Biochemist: The target is the ABC-three component system middle component 7 from Pseudomonas, possibly one domain of it. Numbering is sequential along each chain.
Target sequence: MPSKFTKLEESTIFKMHAILAEKEPGETVAQAFAKTRDQFLDASEFLAAMDVLFFLGYLDVQSEAGVIEYA
Starting nanobody, our first incumbent: QVQLQESGGGLVQPGGSLRLSCAASGLTRDNDLMSWYRQAPGKERELVATTLAALGLTQYADSVKGRFTISRDNAKNTVSLQMNSLKPEDTAVYYCNLLGIRRGRIEDYWGQGTQVTVSS

Computed backbone of the complex, before any changes:
């Protein structure tokens, strides 16, 4: 399958803004999704925006705890 | 650091056009999210248009799609907003914004804003 970025919807950029506007140090992926839930169709759409932010260097995710490390 | 300066606002009749420009002093990068926001009196600031050069993507608020065009000129270190078919509800202060990573941290830079008034 090609990179996820070849299938990105136009709306992904606005959703990246939504995640970053609500960022809180130490929050988990689940917590970030819960507080931005109204801006996404489902978790898959949220994770796509997270993937782009990770790719661009805006955040990283701790594998076990799911804690987001924002830049 | 980055400093942003908007220009091109003014008074225009409904149906008219304006072109806003945002000059960036300092380094801008392809990974930066460069955007236009607007804030009308008594309303919250809203994202109008945004561009991400690293992925060649742009997006617009539904209320302006088809009427507004964001463009970025890396040679001139500017981002512009072409606004066509203007309506009274487009009246607002328009802000240029850059969201990016500098010295390992997410930084958020704003211009001072430019007034756009659409009125007969």
């Amino acid at each position: 399958m090609p990179s996820k970025f070849t299938k990105l919807e136009e709306s992904t950029i606005f959703k990246m803004h939504a995640i970053l506007a609500e960022k809180e140090p130490g929050e988990t992926v689940a917590q970030a999704f819960a507080k931005t839930r109204d801006q996404f169709l489902d978790a898959s759409e949220f994770l796509a925006a997270m993937d782009v932010l990770f790719f661009l260097g805006y955040l990283d995710v701790q594998s076990e705890a799911g804690v987001i490390e924002y830049a | 650091q980055v400093q942003l300066q908007e220009s091109g606002g003014g008074l225009v009749q409904p149906g008219g056009s304006l072109r806003l420009s945002c000059a960036a002093s300092g380094l801008t990068r392809d990974n930066d999210l460069m955007s236009w926001y607007r804030q009308a009196p008594g309303k919250e600031r809203e994202l109008v248009a945004t561009t991400l050069a690293a992925l060649g993507l742009t997006q617009y608020a539904d209320s302006v799609k088809g009427r507004f065009t964001i463009s970025r000129d890396n040679a001139k270190n500017t981002v512009s907003l072409q606004m066509n078919s203007l309506k009274p509800e487009d009246t607002a202060v328009y802000y240029c914004n850059l969201l990016g990573i500098r010295r390992g941290r997410i930084e958020d830079y704003w211009g001072q804003g430019t007034q756009v008034t659409v009125s007969s």
Structures and binding outcomes here are all computed; nothing was measured. First design: L55Q+L57S, both in CDR2. For predicted binding to the target, is it an upgrade or a downgrade?

Structural biologist: A downgrade, and a large one by prediction; the incumbent stays. Leu57 had nestled against the target's Leu8 and Ile13, while Leu55 only grazed Leu8 and Val52. The variant has no trustworthy modelled placement. Probably two polar side chains suit this greasy patch poorly, though the changes can't be separated.

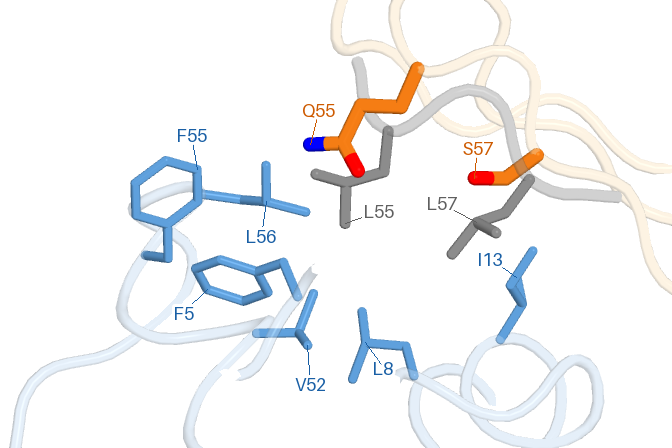
Close-up of L55Q and L57S laid onto the earlier pose, with old side chains gray, new ones orange and target residues, including Leu8, Ile13 and Val52, blue. Dashes in these pictures mark polar contacts in a single prediction; the text goes by what most predictions agree on, which may be fewer bonds.

Biochemist: True or false: L33W+L55F, one change in CDR1 and one in CDR2, is predicted to make a weaker binder than the incumbent.

Structural biologist: True, much weaker by prediction, so neither change is kept. Leu33 had rested on the target's Met16 and His17, with Leu55 at the edge of Leu8 and Val52. The model no longer places the binder reliably. Both replacements stay hydrophobic, so size is the likelier problem: each aromatic ring is bulkier than leucine.

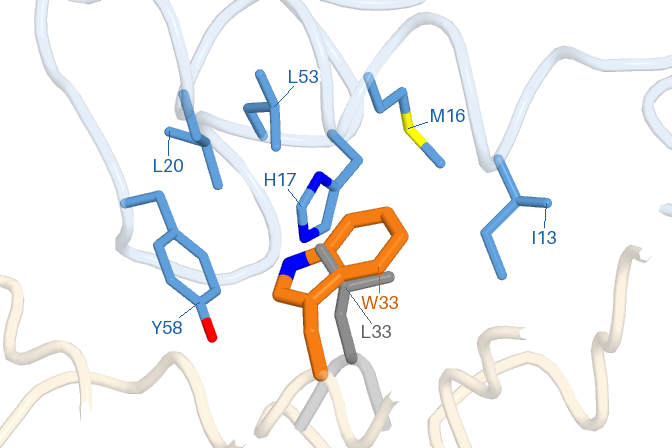
Close-up of L33W, old side chain gray and new one orange, with target residues including Met16, His17 and Tyr58 in blue.

Biochemist: Give a verdict on the predicted binding of L52F+L57S, both in CDR2: tighter, looser or same?

Structural biologist: Looser, by a wide predicted margin; the incumbent holds. Leu52 had covered the target's Leu56, and Leu57 had covered Leu8 and Ile13. Neither new contact set can be read, because the pose is unreliable. Phe52 adds bulk and Ser57 gives up hydrophobic surface; either could hurt, and the pair doesn't say which did.

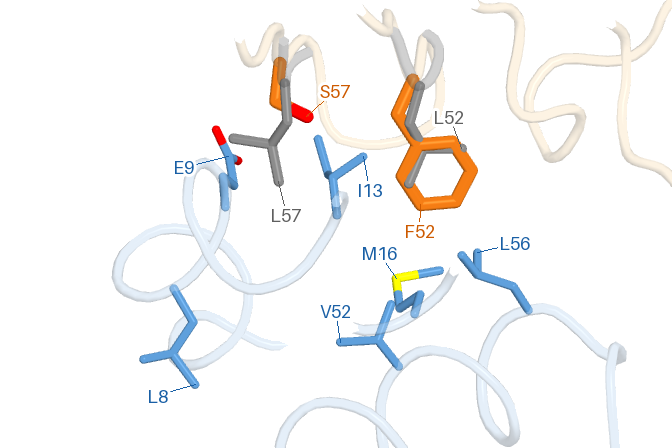
Close-up of L52F and L57S, old side chains gray and new ones orange, with target residues including Leu8, Ile13 and Leu56 in blue.

Biochemist: Say we engineer D32N from CDR1 and T50I from CDR2 into the binder. Gain, loss or no real change in predicted binding?

Structural biologist: Loss, and a large one in the predictions, so the incumbent is unchanged. Asp32 had only brushed the target's Tyr58. Thr50 did more, lying against Ile13, Phe14 and His17 and hydrogen-bonding to His17. The variant has no dependable pose, but isoleucine's side chain cannot hydrogen-bond, which may be part of the trouble.

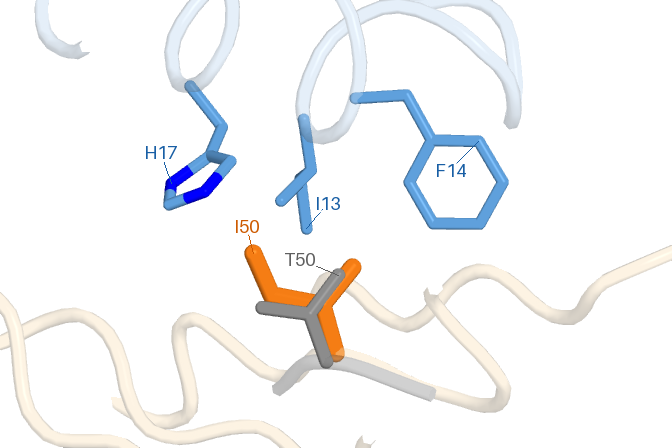
Close-up of T50I, old side chain gray and new one orange, with the target's Ile13, Phe14 and His17 in blue.

Biochemist: Next is D32F+I106L, in CDR1 and CDR3. Relative to the incumbent, is predicted binding higher or lower?

Structural biologist: Lower, by a large predicted margin; neither change carries forward. Ile106 had touched the target's Lys23, Tyr58, Tyr70 and Ala71, while its backbone hydrogen-bonded with the backbone of Ala71. Asp32 was marginal. With no reliable model of the variant, the contacts don't show which change matters. Phe32 is much larger than aspartate and lacks its charge, whereas I106L only reshapes a hydrophobic side chain.

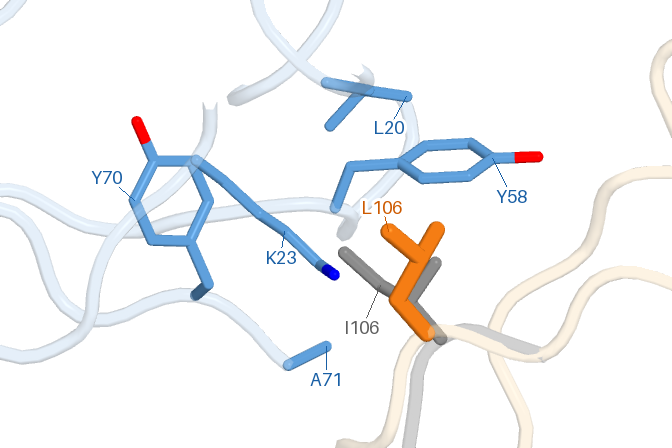
Close-up of I106L laid onto the earlier pose, old side chain gray and new one orange, with target residues including Lys23, Tyr58 and Ala71 in blue.

Biochemist: What happens to predicted binding when the binder carries T28I in CDR1 and I101V in CDR3?

Structural biologist: Predicted binding improves, so both changes carry forward into a new incumbent. Position 28 has no steady target contact before or after. Ile101 had met the target's Gly57, Tyr58 and Ala71; the smaller Val101 keeps Tyr58 and Ala71. Elsewhere, the binder's Leu55 now settles against Val52. That may help, but the contacts don't fully explain the gain.

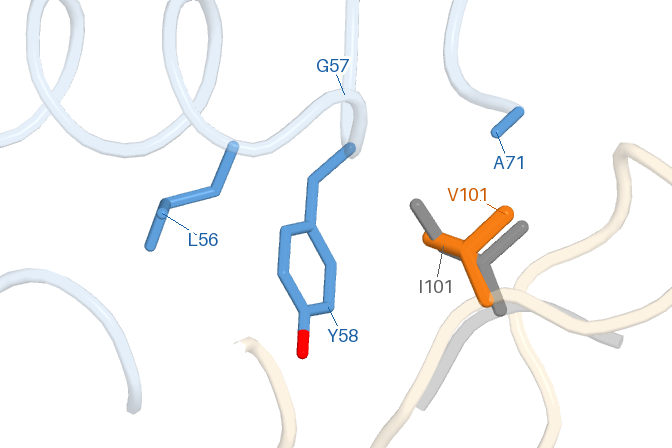
Close-up of I101V, old side chain gray and new one orange, with the target's Leu56, Gly57, Tyr58 and Ala71 in blue.

Biochemist: On that new incumbent, L52D+R105L, in CDR2 and CDR3. Predicted upgrade or downgrade?

Structural biologist: A downgrade, predicted to be severe; the incumbent stays. Leu52 had been lodged against the target's Met16 and Leu56, while Arg105 just reached Ala71. The variant's placement can't be trusted. A negative charge facing two hydrophobic residues is a plausible cause, although R105L came along with it.

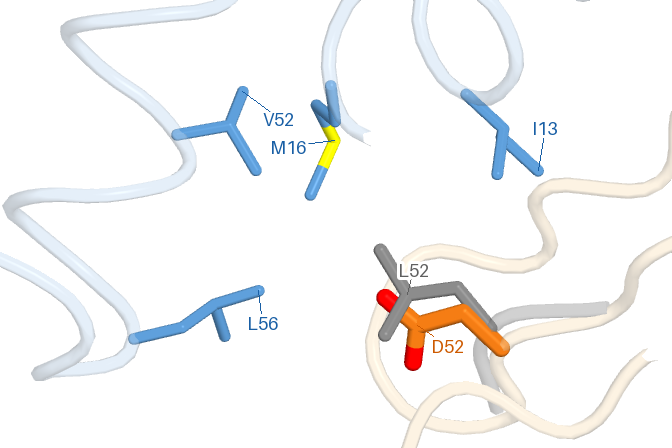
Close-up of L52D laid onto the earlier pose, old side chain gray and new one orange, with the target's Ile13, Met16, Val52 and Leu56 in blue.

Biochemist: True or false: L33P in CDR1 with V101A in CDR3 is predicted to make the binder weaker.

Structural biologist: True, far weaker by prediction, and neither is kept. Leu33 had covered the target's Met16 and His17, and Val101 had covered Tyr58 and Ala71. The model loses its grip on the pose. Proline restricts the backbone and alanine offers less surface, so both are suspects.

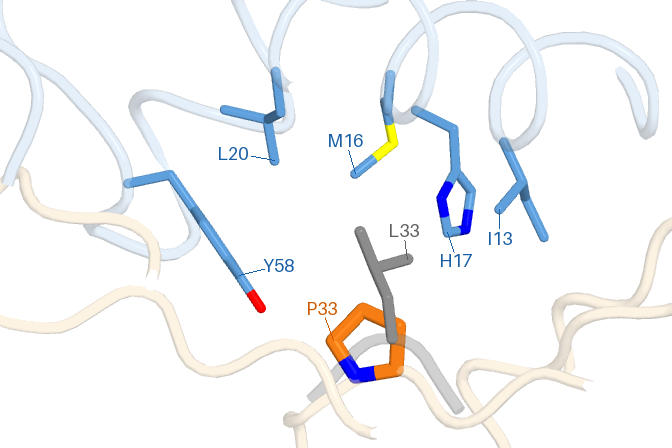
Close-up of L33P laid onto the earlier pose, old side chain gray and new one orange, with target residues including Met16, His17 and Tyr58 in blue.

Biochemist: Your verdict on the predicted binding of S35L+G100Y, in CDR1 and CDR3: tighter, looser or same?

Structural biologist: Looser, with a large predicted drop; the incumbent remains. Ser35 had hydrogen-bonded to the target's His17, and Gly100 had skirted Tyr58. No reliable pose survives. Leu35 cannot make that side-chain hydrogen bond, and Tyr100 puts a big ring where there was no side chain. Either may be responsible.

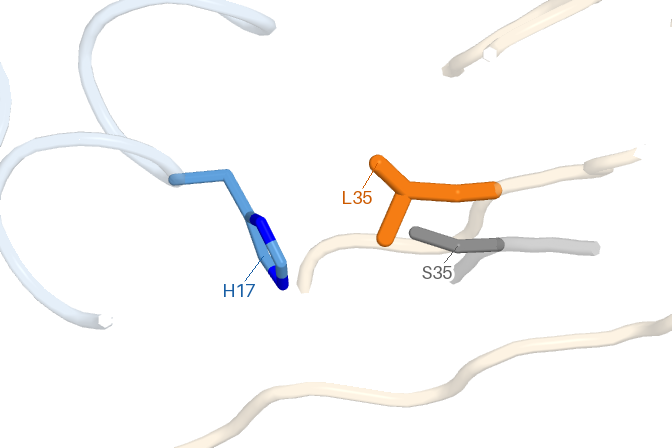
Close-up of S35L, old side chain gray and new one orange, with the target's His17 in blue.

Biochemist: Say we engineer in T50N from CDR2 and G104L from CDR3. Gain, loss or no real change in predicted binding?

Structural biologist: Loss, again large in the predictions, so nothing carries forward. Thr50 was still touching the target's Ile13, Phe14 and His17 and hydrogen-bonding to His17; Gly104 made slight contact with Ala71. The variant can't be placed confidently. Asparagine can still hydrogen-bond but lacks threonine's methyl group, so polarity alone may not be enough at 50. G104L could also contribute.

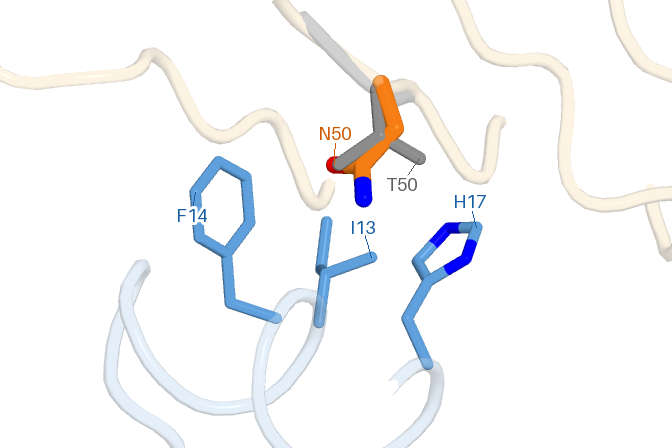
Close-up of T50N laid onto the earlier pose, old side chain gray and new one orange, with the target's Ile13, Phe14 and His17 in blue.

Biochemist: Relative to the incumbent, is predicted binding higher or lower with T58S in CDR2 plus L99I in CDR3?

Structural biologist: Higher, by prediction; both changes join the incumbent. Thr58 had lightly touched the target's Glu10 and Ile13, and Ser58 has no steady contact. Ile99 gives up Leu99's packing against Leu20 but keeps the backbone hydrogen bond to Tyr58. The binder's Gln59 gains a hydrogen bond to the backbone of Glu10. That is one possible source of the gain, not a full explanation.

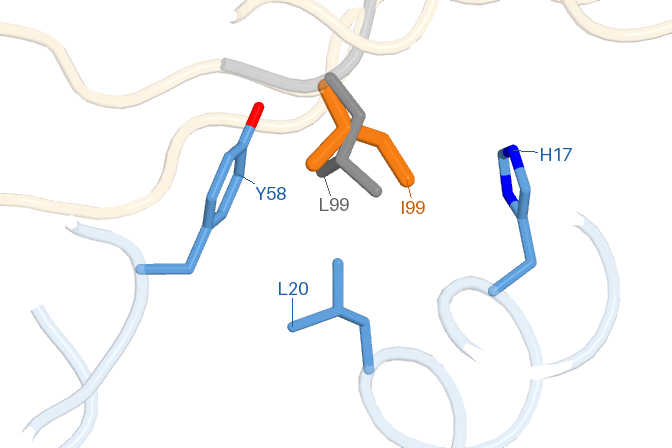
Close-up of L99I, old side chain gray and new one orange, with the target's His17, Leu20 and Tyr58 in blue.

Biochemist: What happens to predicted binding with R29S+D30S, both in CDR1?

Structural biologist: Predicted binding stays about level, so the incumbent is retained without them. Neither residue has a steady target contact, before or after, which fits the flat result. The neighbouring Asn31 does lose its hydrogen bond to the backbone of the target's Leu56, with no clear predicted cost here.

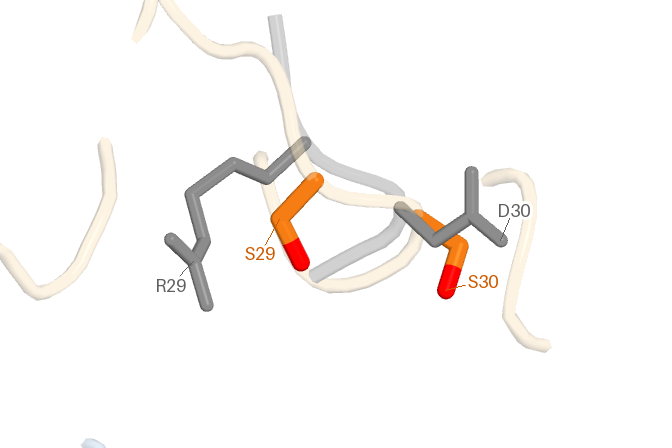
Close-up of R29S and D30S, old side chains gray and new ones orange, with no target residue near enough to be drawn.

Biochemist: Now L57M+Q59G, both in CDR2. Predicted upgrade or downgrade?

Structural biologist: An upgrade, by prediction, and both changes carry forward. Leu57 had only skimmed the target's Ile13; Met57 lies against Met1, Leu8, Glu9, Glu10 and Ile13. Gln59 had hydrogen-bonded to the backbone of Glu10, Thr12, Ile13 and Phe14, and Gly59 keeps only faint contact. Ser35 and Tyr37 also lose their hydrogen bonds to His17, while Leu33 and Ile99 gain packing against Tyr58. Methionine's long, flexible, hydrophobic side chain may outweigh the lost polar contacts, but the pair isn't separated.

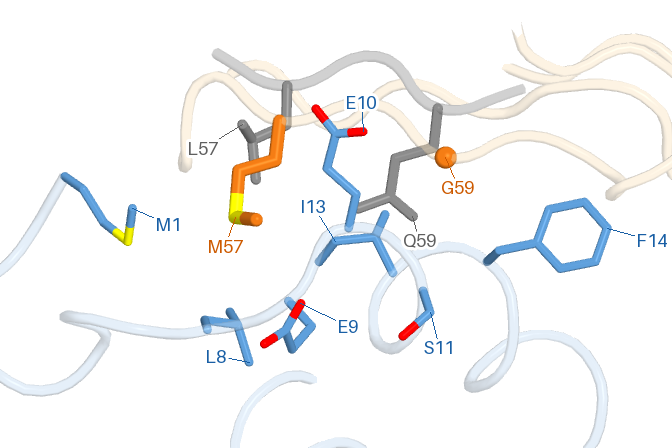
Close-up of L57M and Q59G, old side chains gray and new ones orange, with target residues including Met1, Leu8, Glu10 and Ile13 in blue.

Biochemist: True or false: N31A+S35L, both in CDR1, is predicted to make the binder weaker.

Structural biologist: True, it is predicted to be plainly weaker, and the incumbent stands. Ala31 still touches the target's Leu56 and keeps its backbone hydrogen bond to Tyr58, but loses the side-chain hydrogen bond to the backbone of Leu56. Leu35 now packs against His17, yet the binder's Leu33 lets go of Met16, His17 and Tyr58. Those losses probably outweigh the new contact.

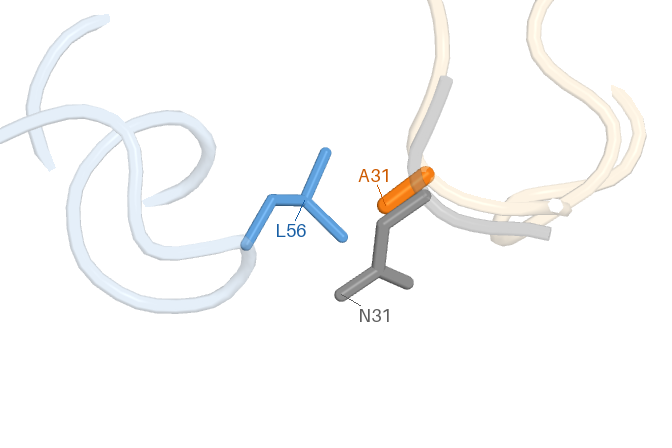
Close-up of N31A, old side chain gray and new one orange, with the target's Leu56 in blue.

Biochemist: Give a verdict on the predicted binding of I99Y+V101A, both in CDR3: tighter, looser or same?

Structural biologist: Looser, and by a large predicted margin; neither change is kept. Tyr99 holds on to the target's Leu20 and Tyr58, and even adds a hydrogen bond to Lys23. Ala101, however, loses Ala71, and the binder's Ile106 loses Lys23 and its backbone pairing with Ala71. The extra hydrogen bond apparently doesn't compensate for this loosening around Ala71.

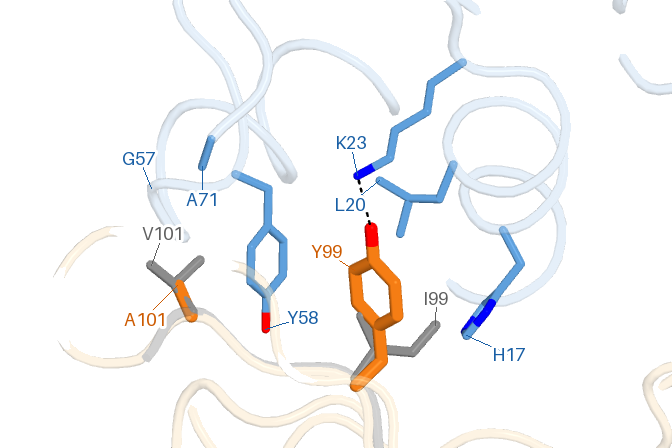
Close-up of I99Y and V101A, old side chains gray and new ones orange, with target residues including Leu20, Lys23, Tyr58 and Ala71 in blue.

Biochemist: Say we engineer in T50P from CDR2 and G100V from CDR3. Gain, loss or no real change in predicted binding?

Structural biologist: Loss, a large one by prediction, so the incumbent is unchanged. Pro50 still sits against the target's Ile13, Phe14 and His17, but the hydrogen bond to His17 is gone, as proline's side chain cannot make one. Asn31 loses its hydrogen bond to the backbone of Leu56, and Leu33 loses His17. Tyr37 regains a hydrogen bond to His17, evidently too little to offset the rest. Val100, like Gly100, has only slight contact with Tyr58.

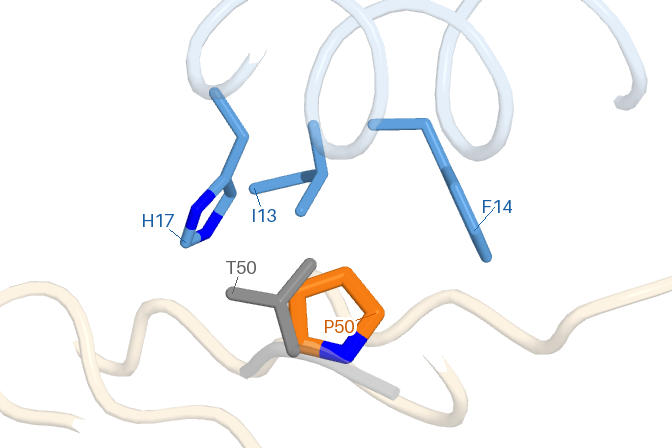
Close-up of T50P, old side chain gray and new one orange, with the target's Ile13, Phe14 and His17 in blue.

Biochemist: Relative to the incumbent, is predicted binding higher or lower with T50H+G100F, in CDR2 and CDR3?

Structural biologist: Lower, and heavily so in the predictions; both changes are dropped. Thr50 had been packing against the target's Ile13, Phe14 and His17 while hydrogen-bonding to His17, and Gly100 lay at the fringe of Tyr58. The variant has no dependable pose. Both new side chains are much larger, so crowding is a reasonable guess, without saying which one matters more.

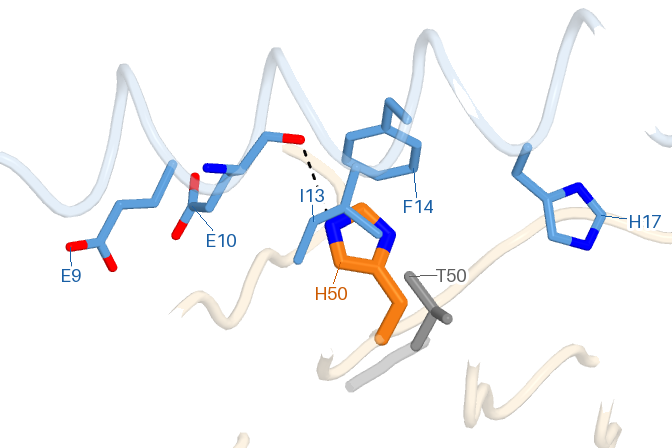
Close-up of T50H, old side chain gray and new one orange, with target residues including Ile13, Phe14 and His17 in blue.

Biochemist: Which design finishes best overall?

Structural biologist: The one carrying T28I+I101V+T58S+L99I+L57M+Q59G, predicted to bind far better than the start, with a confidently modelled interface.
Final design: QVQLQESGGGLVQPGGSLRLSCAASGLIRDNDLMSWYRQAPGKERELVATTLAALGMSGYADSVKGRFTISRDNAKNTVSLQMNSLKPEDTAVYYCNLIGVRRGRIEDYWGQGTQVTVSS

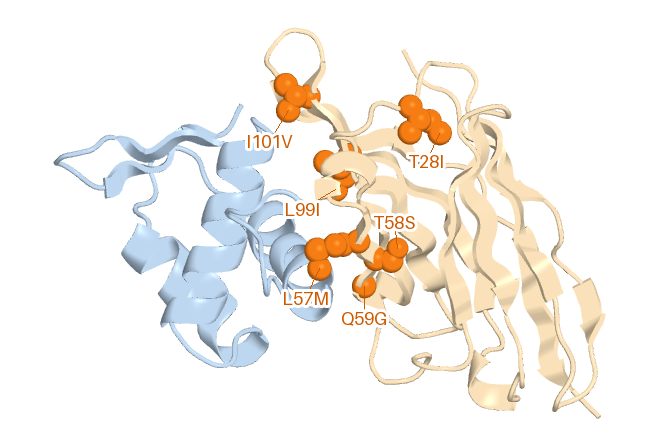
The whole final complex, with the target pale blue, the binder pale orange and the side chains that differ from the start shown as orange spheres.

Biochemist: So what does this target want from a binder?

Structural biologist: The predictions favor a mostly hydrophobic surface with a few well-placed polar groups. In CDR2, keep leucine at 52 and 55, facing Leu56 and Val52 of the target; phenylalanine and polar or charged replacements there all appear in losing pairs. At 57, favor a long hydrophobic side chain such as methionine over serine. Keep Thr50, which is small and both packs against and hydrogen-bonds to the target's His17: isoleucine, asparagine, proline and histidine all sit in losing pairs.

In CDR1, keep Leu33 against Met16, His17 and Tyr58, and Asn31 beside Leu56. Leucine at 35 fares badly in both its pairings. In CDR3, favor isoleucine at 99, valine at 101 and isoleucine at 106, around Tyr58 and Ala71; alanine at 101 appears only in losing designs. Be wary of side chains at Gly100, since tyrosine, valine and phenylalanine all accompany large predicted losses. Because every change was tested in a pair, treat these as leanings for each position, not isolated proofs.